A nanobody against the helical face of a stress-response barrel protein

A lone histidine stood among the alanines, leucines, serines and other residues of the helical surface that concerns us here. That surface belonged to a stress-response A/B barrel domain-containing protein from Microbotryomycetes, and the binder was a nanobody of 113 residues. All the binding outcomes were predictions drawn from modelled complexes, so neither the structures nor the results were measured.

The target sequence, possibly a single domain of the protein, was: MSTITHFVAFRYKATTSDAEQHLVGSSFLALQDQCEHPQRGGKYLTVTGGRNNSPEGFAKGFEHAWVVTFASEEDRAYYLDHDPAHLKFKELAGQHIEDLFVFDFEQGVF

The starting nanobody was: DVQLVESGGGLVQPGGSLRLSCAASESISKYVYMAWYRQGPGEQRELVAVIFSDGDIDYADSVKGRFTISRDNAKNMVYLLMSNLRPEDTAVYYCNRYPPDPWGQGTQVTVSS

The predicted pose of the binder on its target:
Amino acid sequence: MSTITHFVAFRYKATTSDAEQHLVGSSFLALQDQCEHPQRGGKYLTVTGGRNNSPEGFAKGFEHAWVVTFASEEDRAYYLDHDPAHLKFKELAGQHIEDLFVFDFEQGVF
Amino acid sequence: DVQLVESGGGLVQPGGSLRLSCAASESISKYVYMAWYRQGPGEQRELVAVIFSDGDIDYADSVKGRFTISRDNAKNMVYLLMSNLRPEDTAVYYCNRYPPDPWGQGTQVTVSS
Repeated sequence: MSTITHFVAFRYKATTSDAEQHLVGSSFLALQDQCEHPQRGGKYLTVTGGRNNSPEGFAKGFEHAWVVTFASEEDRAYYLDHDPAHLKFKELAGQHIEDLFVFDFEQGVF
Repeated sequence: DVQLVESGGGLVQPGGSLRLSCAASESISKYVYMAWYRQGPGEQRELVAVIFSDGDIDYADSVKGRFTISRDNAKNMVYLLMSNLRPEDTAVYYCNRYPPDPWGQGTQVTVSS
């Protein structure tokens, strides 16, 4: 099985309040429940994430991060390009973020 | 397919209080959040207060300690209790949810001596 990890971090605009950041962060977590697979039905991804609390100071200004897990490349492609819950989330997030970092991998593949 | 209707606005003197109401046409218990926004003359719409499905609440810094958001899931209502109102709180107030609806007409709050 080829689990895909999709890592996302946001850096918010200087004008984005703490309340707005929380609103975006909780909406990202909700994708786990709102995203439904068009063929299998039901949930097809997991989301975990939160606010940076690393004491090391290497976050480069990124404030929130999430890890999304897919069972396959097909599931990731549907999420990225077609899932209506994800598309709605991108509209919300786009109002508040200045920059993002995205990094995808398969466990142990270098 | 969801309509959110704002009410309770009006004219009030500085230091006064108002309670705004947001009525939903369906159950609100499944929304990620419900929120109040406001837009003053010539300004962009800004978030004022948000209540999340788990009960967490956030406020804009400008209203902390003066405004209280609450909800009644049985009545499908969200409220904004505004106390110690100031002229800068003058705005049209809107409620919305996530996933978002188109904006409604809002309710005007005017704080003037």

Residues are numbered sequentially along each chain, with no antibody numbering scheme. Each trial made one substitution in the template, meaning the best design up to that point, and was compared with it. The starting nanobody, our first template, could not be placed on the target with confidence, so its residues had no dependable contacts.

We began in the binder's CDR2 with F52->T, exchanging an aromatic ring for a short, branched side chain with a hydroxyl. The substitution was predicted to impair binding. The complex remained uncertain, and no particular contact could be blamed.

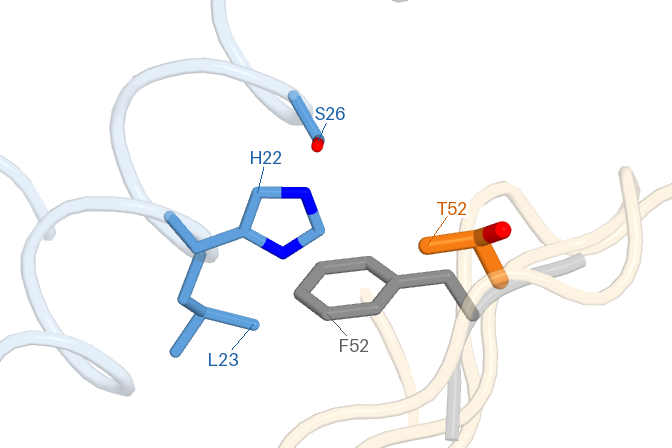
F52->T near target H22, L23 and S26, with the old side chain in gray, the new one in orange and target residues in blue. These views use one predicted model apiece and draw its polar contacts as dashes; the description keeps to bonds found in a majority of the models.

The second trial, Y59->N, replaced a tyrosine farther along CDR2 with a small amide. This variant was a poorer predicted binder. With no reliable placement before or after, we could not tell whether the tyrosine mattered to the interface or to the nanobody itself.

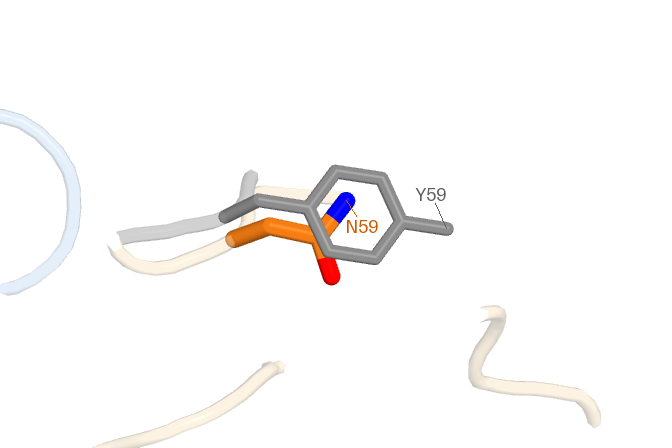
Y59->N, with no target residue near enough to be drawn.

Next came F52->N, which put that same amide in place of the CDR2 phenylalanine. It underperformed in silico, and the nanobody still had no settled position. Both small polar replacements at this site had now fallen short of the ring.

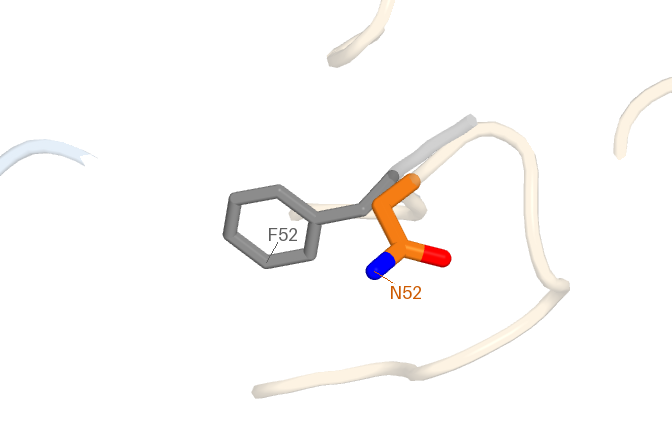
F52->N, with the old binder laid onto the new pose and no target residue within drawing range.

F52->L kept the position hydrophobic while giving up its flat aromatic surface. This was also expected to hurt. Taken together, threonine, asparagine and leucine suggested that the size or shape of the ring mattered, although there was no trustworthy complex to support the idea.

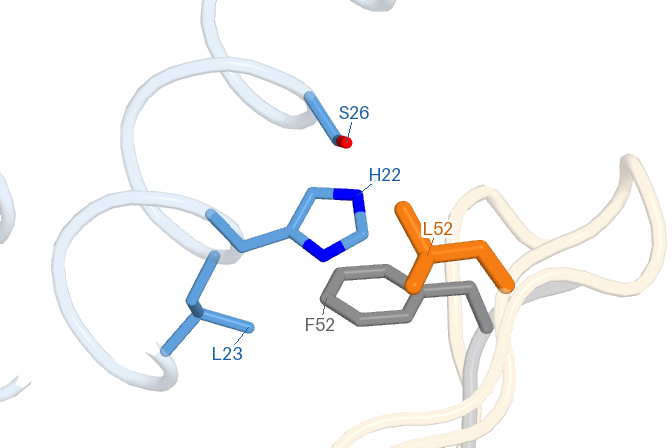
F52->L beside target H22, L23 and S26.

In CDR1, V32->S turned a small hydrophobic side chain into a smaller polar one. The result was inferior by the score. The binding geometry stayed unresolved and offered no explanation.

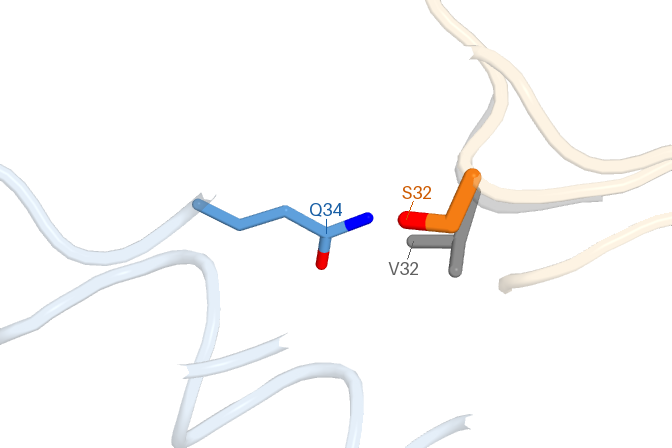
V32->S near target Q34, with the old binder superimposed on the new pose.

Y98->W enlarged an aromatic residue in the binder's CDR3 from one ring to two fused rings. It was predicted to impair binding, and the extra surface did not give the nanobody a definite seat on the target.

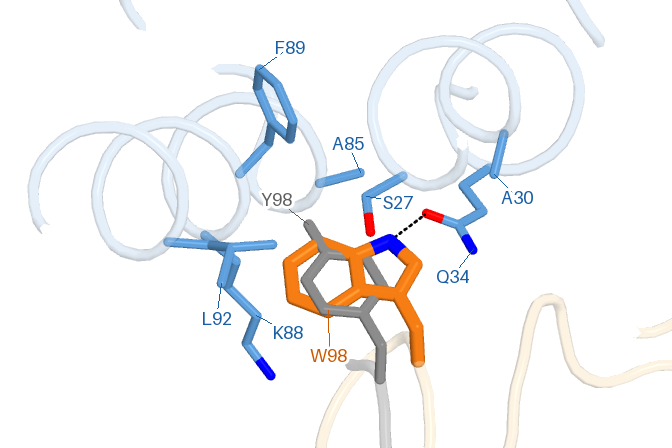
Y98->W among target S27, A30, Q34, K88, F89 and L92.

Back in CDR1, V32->L lengthened the valine while keeping it nonpolar. The leucine variant underperformed in silico. Its placement was as doubtful as the template's, so the cause stayed open.

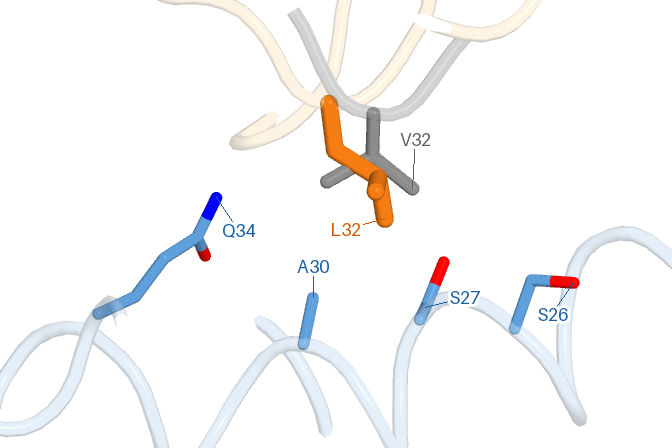
V32->L alongside target S26, S27, A30 and Q34.

P99->L exchanged a CDR3 proline for a flexible hydrophobic residue. That made a poorer predicted binder, again without a credible complex. Proline restricts the backbone, so a loosened loop was one possible reason.

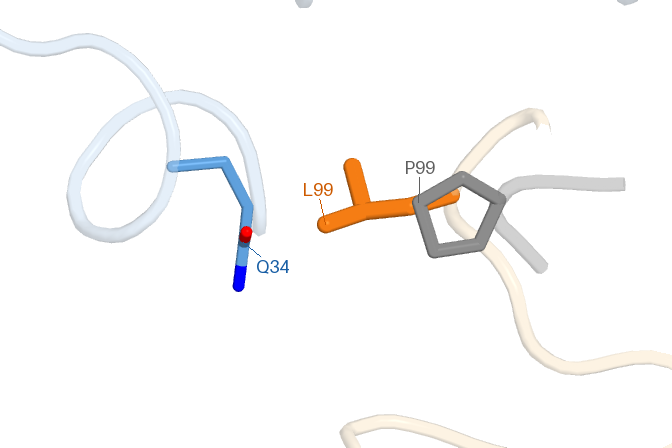
P99->L near target Q34.

Then Y33->W put an indole in place of a CDR1 tyrosine, which had no established contacts. This substitution was predicted to improve binding greatly, and the design became the new template. For the first time the model placed the nanobody with confidence. Binder W33 rested against target L23 and formed a hydrogen bond with target S27. Tryptophan offers a broad nonpolar face with a hydrogen-bond donor on its edge, and that combination plausibly suited a leucine and a serine lying one helical turn apart. From here on, we could read substitutions against a defined interface.

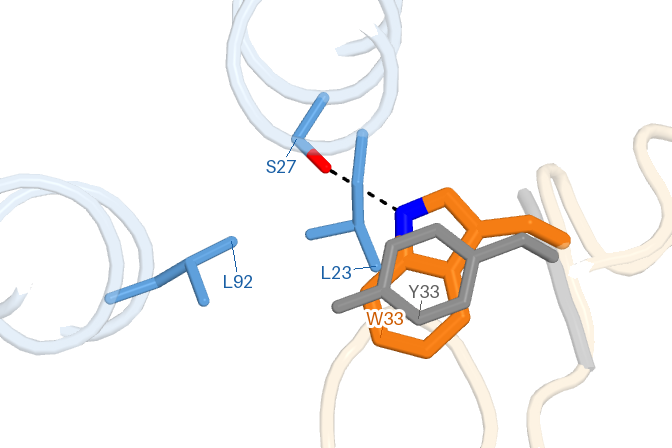
Y33->W with target L23, S27 and L92.

On the template carrying W33, the next trial was D58->L in CDR2. The binder's aspartate had touched target A19 and made a hydrogen bond to the target's histidine, H22. The substitution was expected to hurt badly. Leucine still lay against H22, but the hydrogen bond and the A19 contact were gone, and binder F52 lost its own contact with H22. A carboxylate can accept a hydrogen bond from a histidine, which a hydrocarbon cannot do, and that polar link may have helped hold CDR2 against the helix.

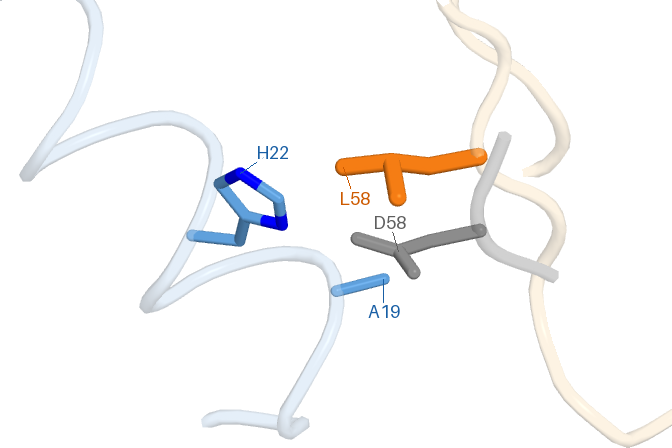
D58->L next to target A19 and H22.

Y98->Q replaced the CDR3 ring with a flexible amide. In the template, this tyrosine had nestled against target S27, A30 and L92. The variant was inferior by the score. Glutamine kept the S27 contact and gained a hydrogen bond to target Q34, but it no longer reached A30 or L92. The new polar interaction apparently did not repay the lost nonpolar packing.

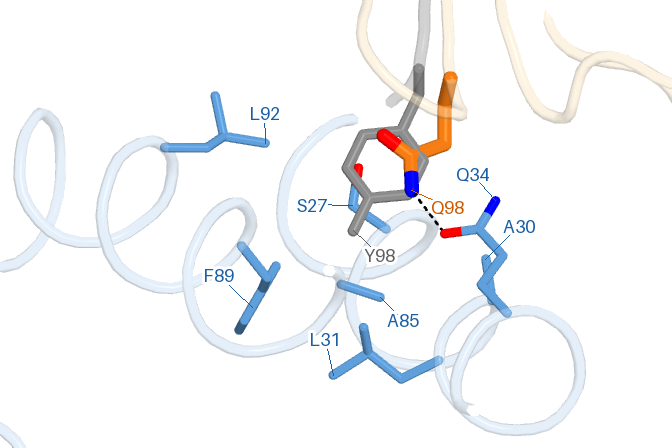
Y98->Q amid target S27, A30, L31, Q34, F89 and L92.

D58->I brought a differently branched hydrocarbon to the position where aspartate touched target A19 and bonded to H22. It was a far poorer predicted binder. Isoleucine contacted both of those residues, yet made no hydrogen bond, and binder F52 again came away from H22. Other contacts shifted as well. Binder V32 met target Q34, binder P99 traded Q34 for target K88, and binder D61 came close to target D18, bringing two negative charges together. Since leucine and isoleucine shared the loss of the hydrogen bond and of the F52 contact, the simplest inference was that packing alone could not replace the aspartate's link to the histidine.

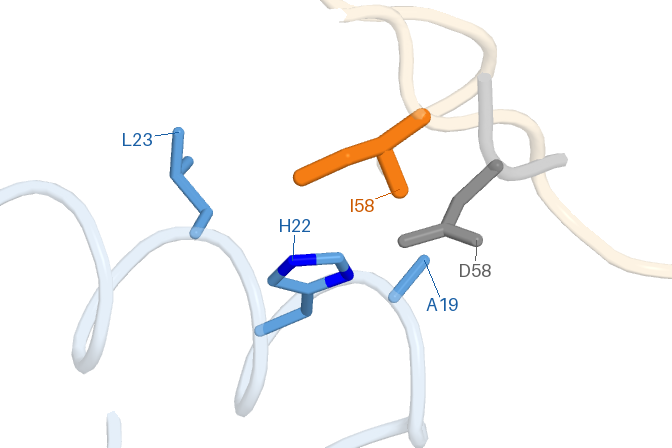
D58->I with target A19, H22 and L23.

V32->L then returned, this time on the template with W33, where the valine lay against target S26 and A30. Once more it was predicted to impair binding. Leucine touched S26 and S27 but left A30. Elsewhere, binder L47 gained a backbone hydrogen bond with target E20, while binder P99 lost contact with Q34. The longer side chain may have nudged the nanobody out of its fit. With serine also unfavorable in the starting design, the position seemed to prefer a compact nonpolar residue.

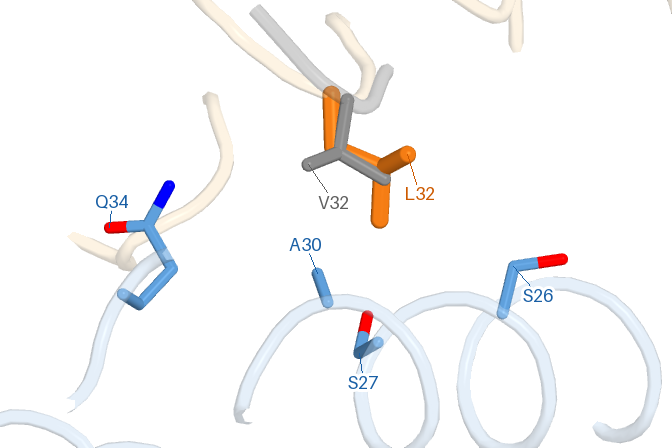
V32->L in the design carrying W33, beside target S26, S27, A30 and Q34.

Y98->F removed only the hydroxyl from the tyrosine that sat against target S27, A30 and L92. This design outperformed the template in silico and took its place, so W33 and F98 were both carried forward. Phenylalanine retained those contacts and added target L31, Q34 and F89, while binder P99 gained a contact with K88. The ring now bridged two helical stretches of the target in a largely hydrophobic recess. Without a hydroxyl to accommodate, it could probably settle in more snugly. That reading also fitted the earlier variants, since glutamine was polar and lacked a ring, and tryptophan, though tried only in the starting design, may have been too bulky.

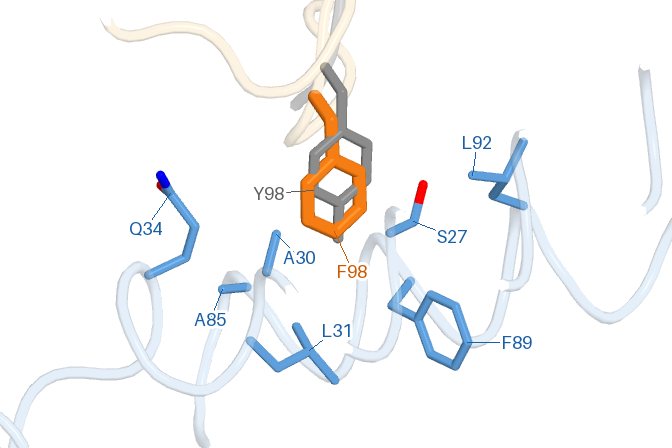
Y98->F surrounded by target S27, A30, L31, Q34, F89 and L92.

The neighboring substitution, P99->S, altered a binder proline that now leaned on target Q34 and K88. It was expected to hurt severely. The model could no longer place the nanobody with confidence, even with W33 and F98 present. Serine offered less nonpolar surface and allowed more backbone motion. Because leucine had also fared poorly here in the starting design, the proline's likely contribution went beyond hydrophobicity to shaping the loop that presented F98.

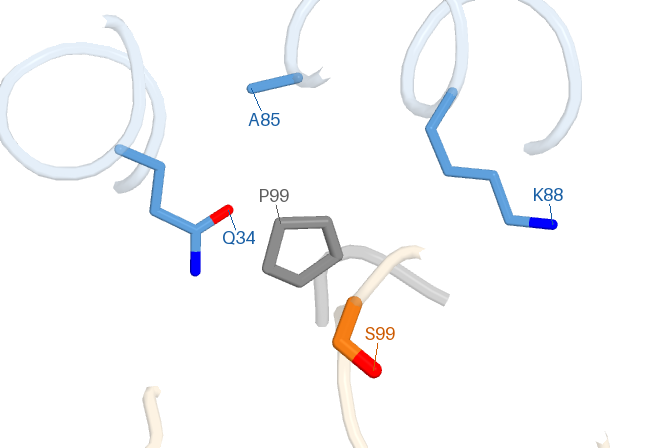
P99->S near target Q34, A85 and K88.

F52->Y added a hydroxyl to the CDR2 ring, which in the template lay across target H22, L23 and S26. The tyrosine variant was superior by the score and became the template, keeping W33 and F98. Y52 preserved the ring's contacts and added a hydrogen bond to the backbone of target L23, although binder D56 lost its touch on H22. The likely advantage was a polar bond gained without giving up the aromatic surface that threonine, asparagine and leucine had all lacked. Notice the contrast with position 98, where the predictions favored taking the hydroxyl away. Its value seemed to depend on whether it had a partner within reach.

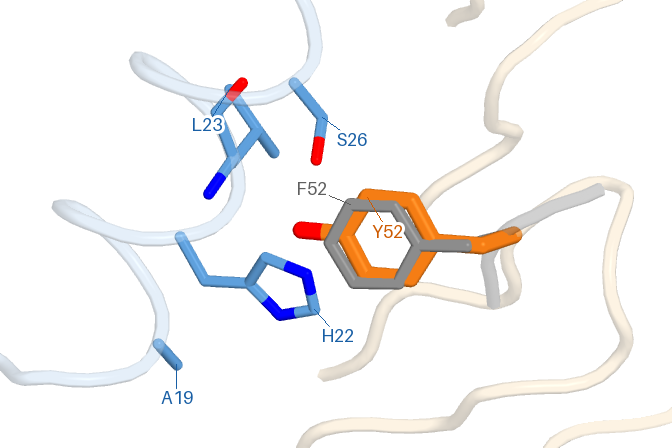
F52->Y with target A19, H22, L23 and S26.

P100->Y placed a large aromatic residue at the second CDR3 proline, whose backbone had formed a hydrogen bond with target K88. The variant underperformed by a wide margin in silico. Tyrosine reached target L92, but the hydrogen bond disappeared and binder P99 also lost contact with K88. Proline has no backbone NH, so it had presumably accepted that bond through its carbonyl. Every residue has such a carbonyl, which suggested that the proline's role was to hold it in the proper orientation.

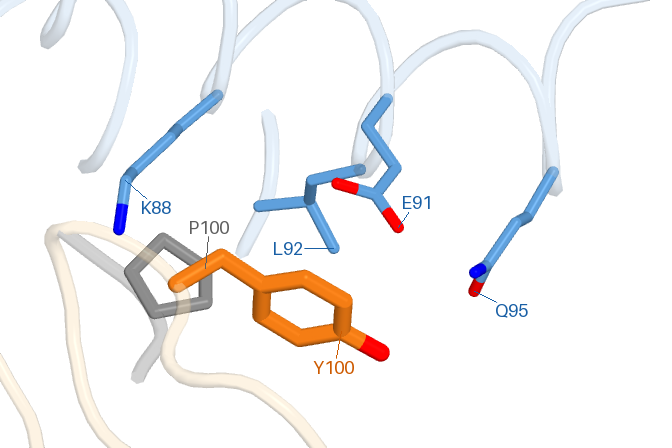
P100->Y among target K88, E91, L92 and Q95.

P100->S put a small polar residue at the same position, in place of the proline bonded through its backbone to target K88. This was predicted to impair binding. Serine only grazed K88, and the hydrogen bond was again absent. Since a small and a large replacement both lost it, bulk alone was an unlikely explanation, and the loop shape imposed by proline was the more plausible one.

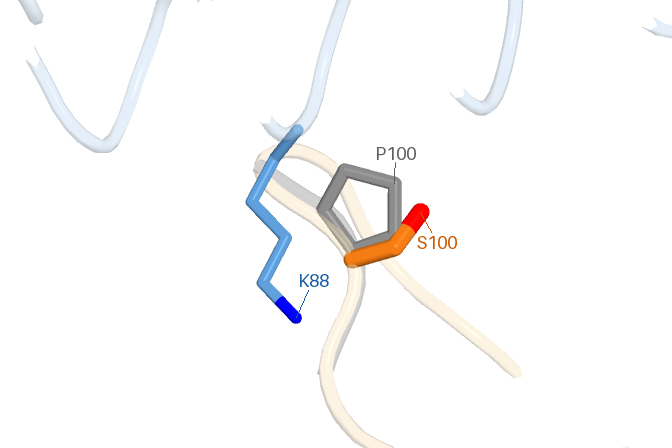
P100->S beside target K88.

The best design overall therefore carried Y33->W + F52->Y + Y98->F. It was a far better predicted binder than the starting nanobody, and its interface was modelled with confidence.

Its sequence was: DVQLVESGGGLVQPGGSLRLSCAASESISKYVWMAWYRQGPGEQRELVAVIYSDGDIDYADSVKGRFTISRDNAKNMVYLLMSNLRPEDTAVYYCNRFPPDPWGQGTQVTVSS

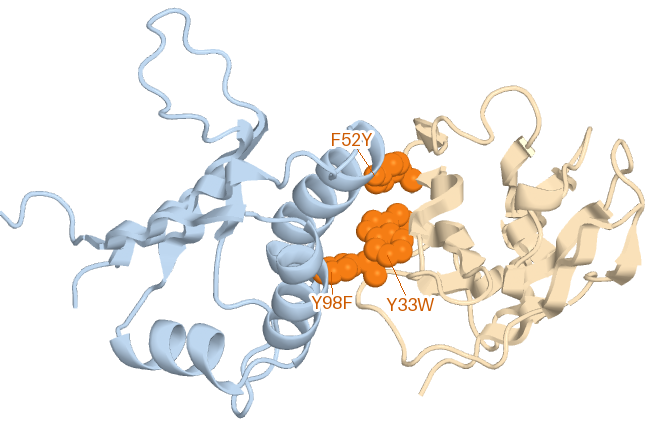
The final complex, with the target in pale blue, the binder in pale orange and the side chains that differ from the start as orange spheres.

So what did this target want from a binder? The predictions favored aromatic side chains at positions 33, 52 and 98, each matched to its surroundings. Tryptophan at 33, which brought the largest predicted gain, covered target L23 and bonded to S27. Tyrosine at 52 lay over H22, L23 and S26 and bonded to the L23 backbone. Phenylalanine at 98 filled the recess lined by S27, A30, L31, Q34, F89 and L92. Binder L47, in the framework, and V50, in CDR2, completed the nonpolar cover of target L23, with L47 also touching A19 and E20, though neither was varied.

Around those rings, the predictions favored aspartate at 58 as the partner of target H22, a compact valine at 32 against A30, and prolines at 99 and 100 to hold CDR3 against Q34 and K88. They argued against hydrophobic replacements for the aspartate, giving up the ring at 52, a polar group or extra bulk at 98, a longer or polar side chain at 32, and replacing either proline. In these models, a new hydrogen bond paid off where the packing around it was kept, and a hydrophobic side chain was a poor trade for a well-placed hydrogen bond.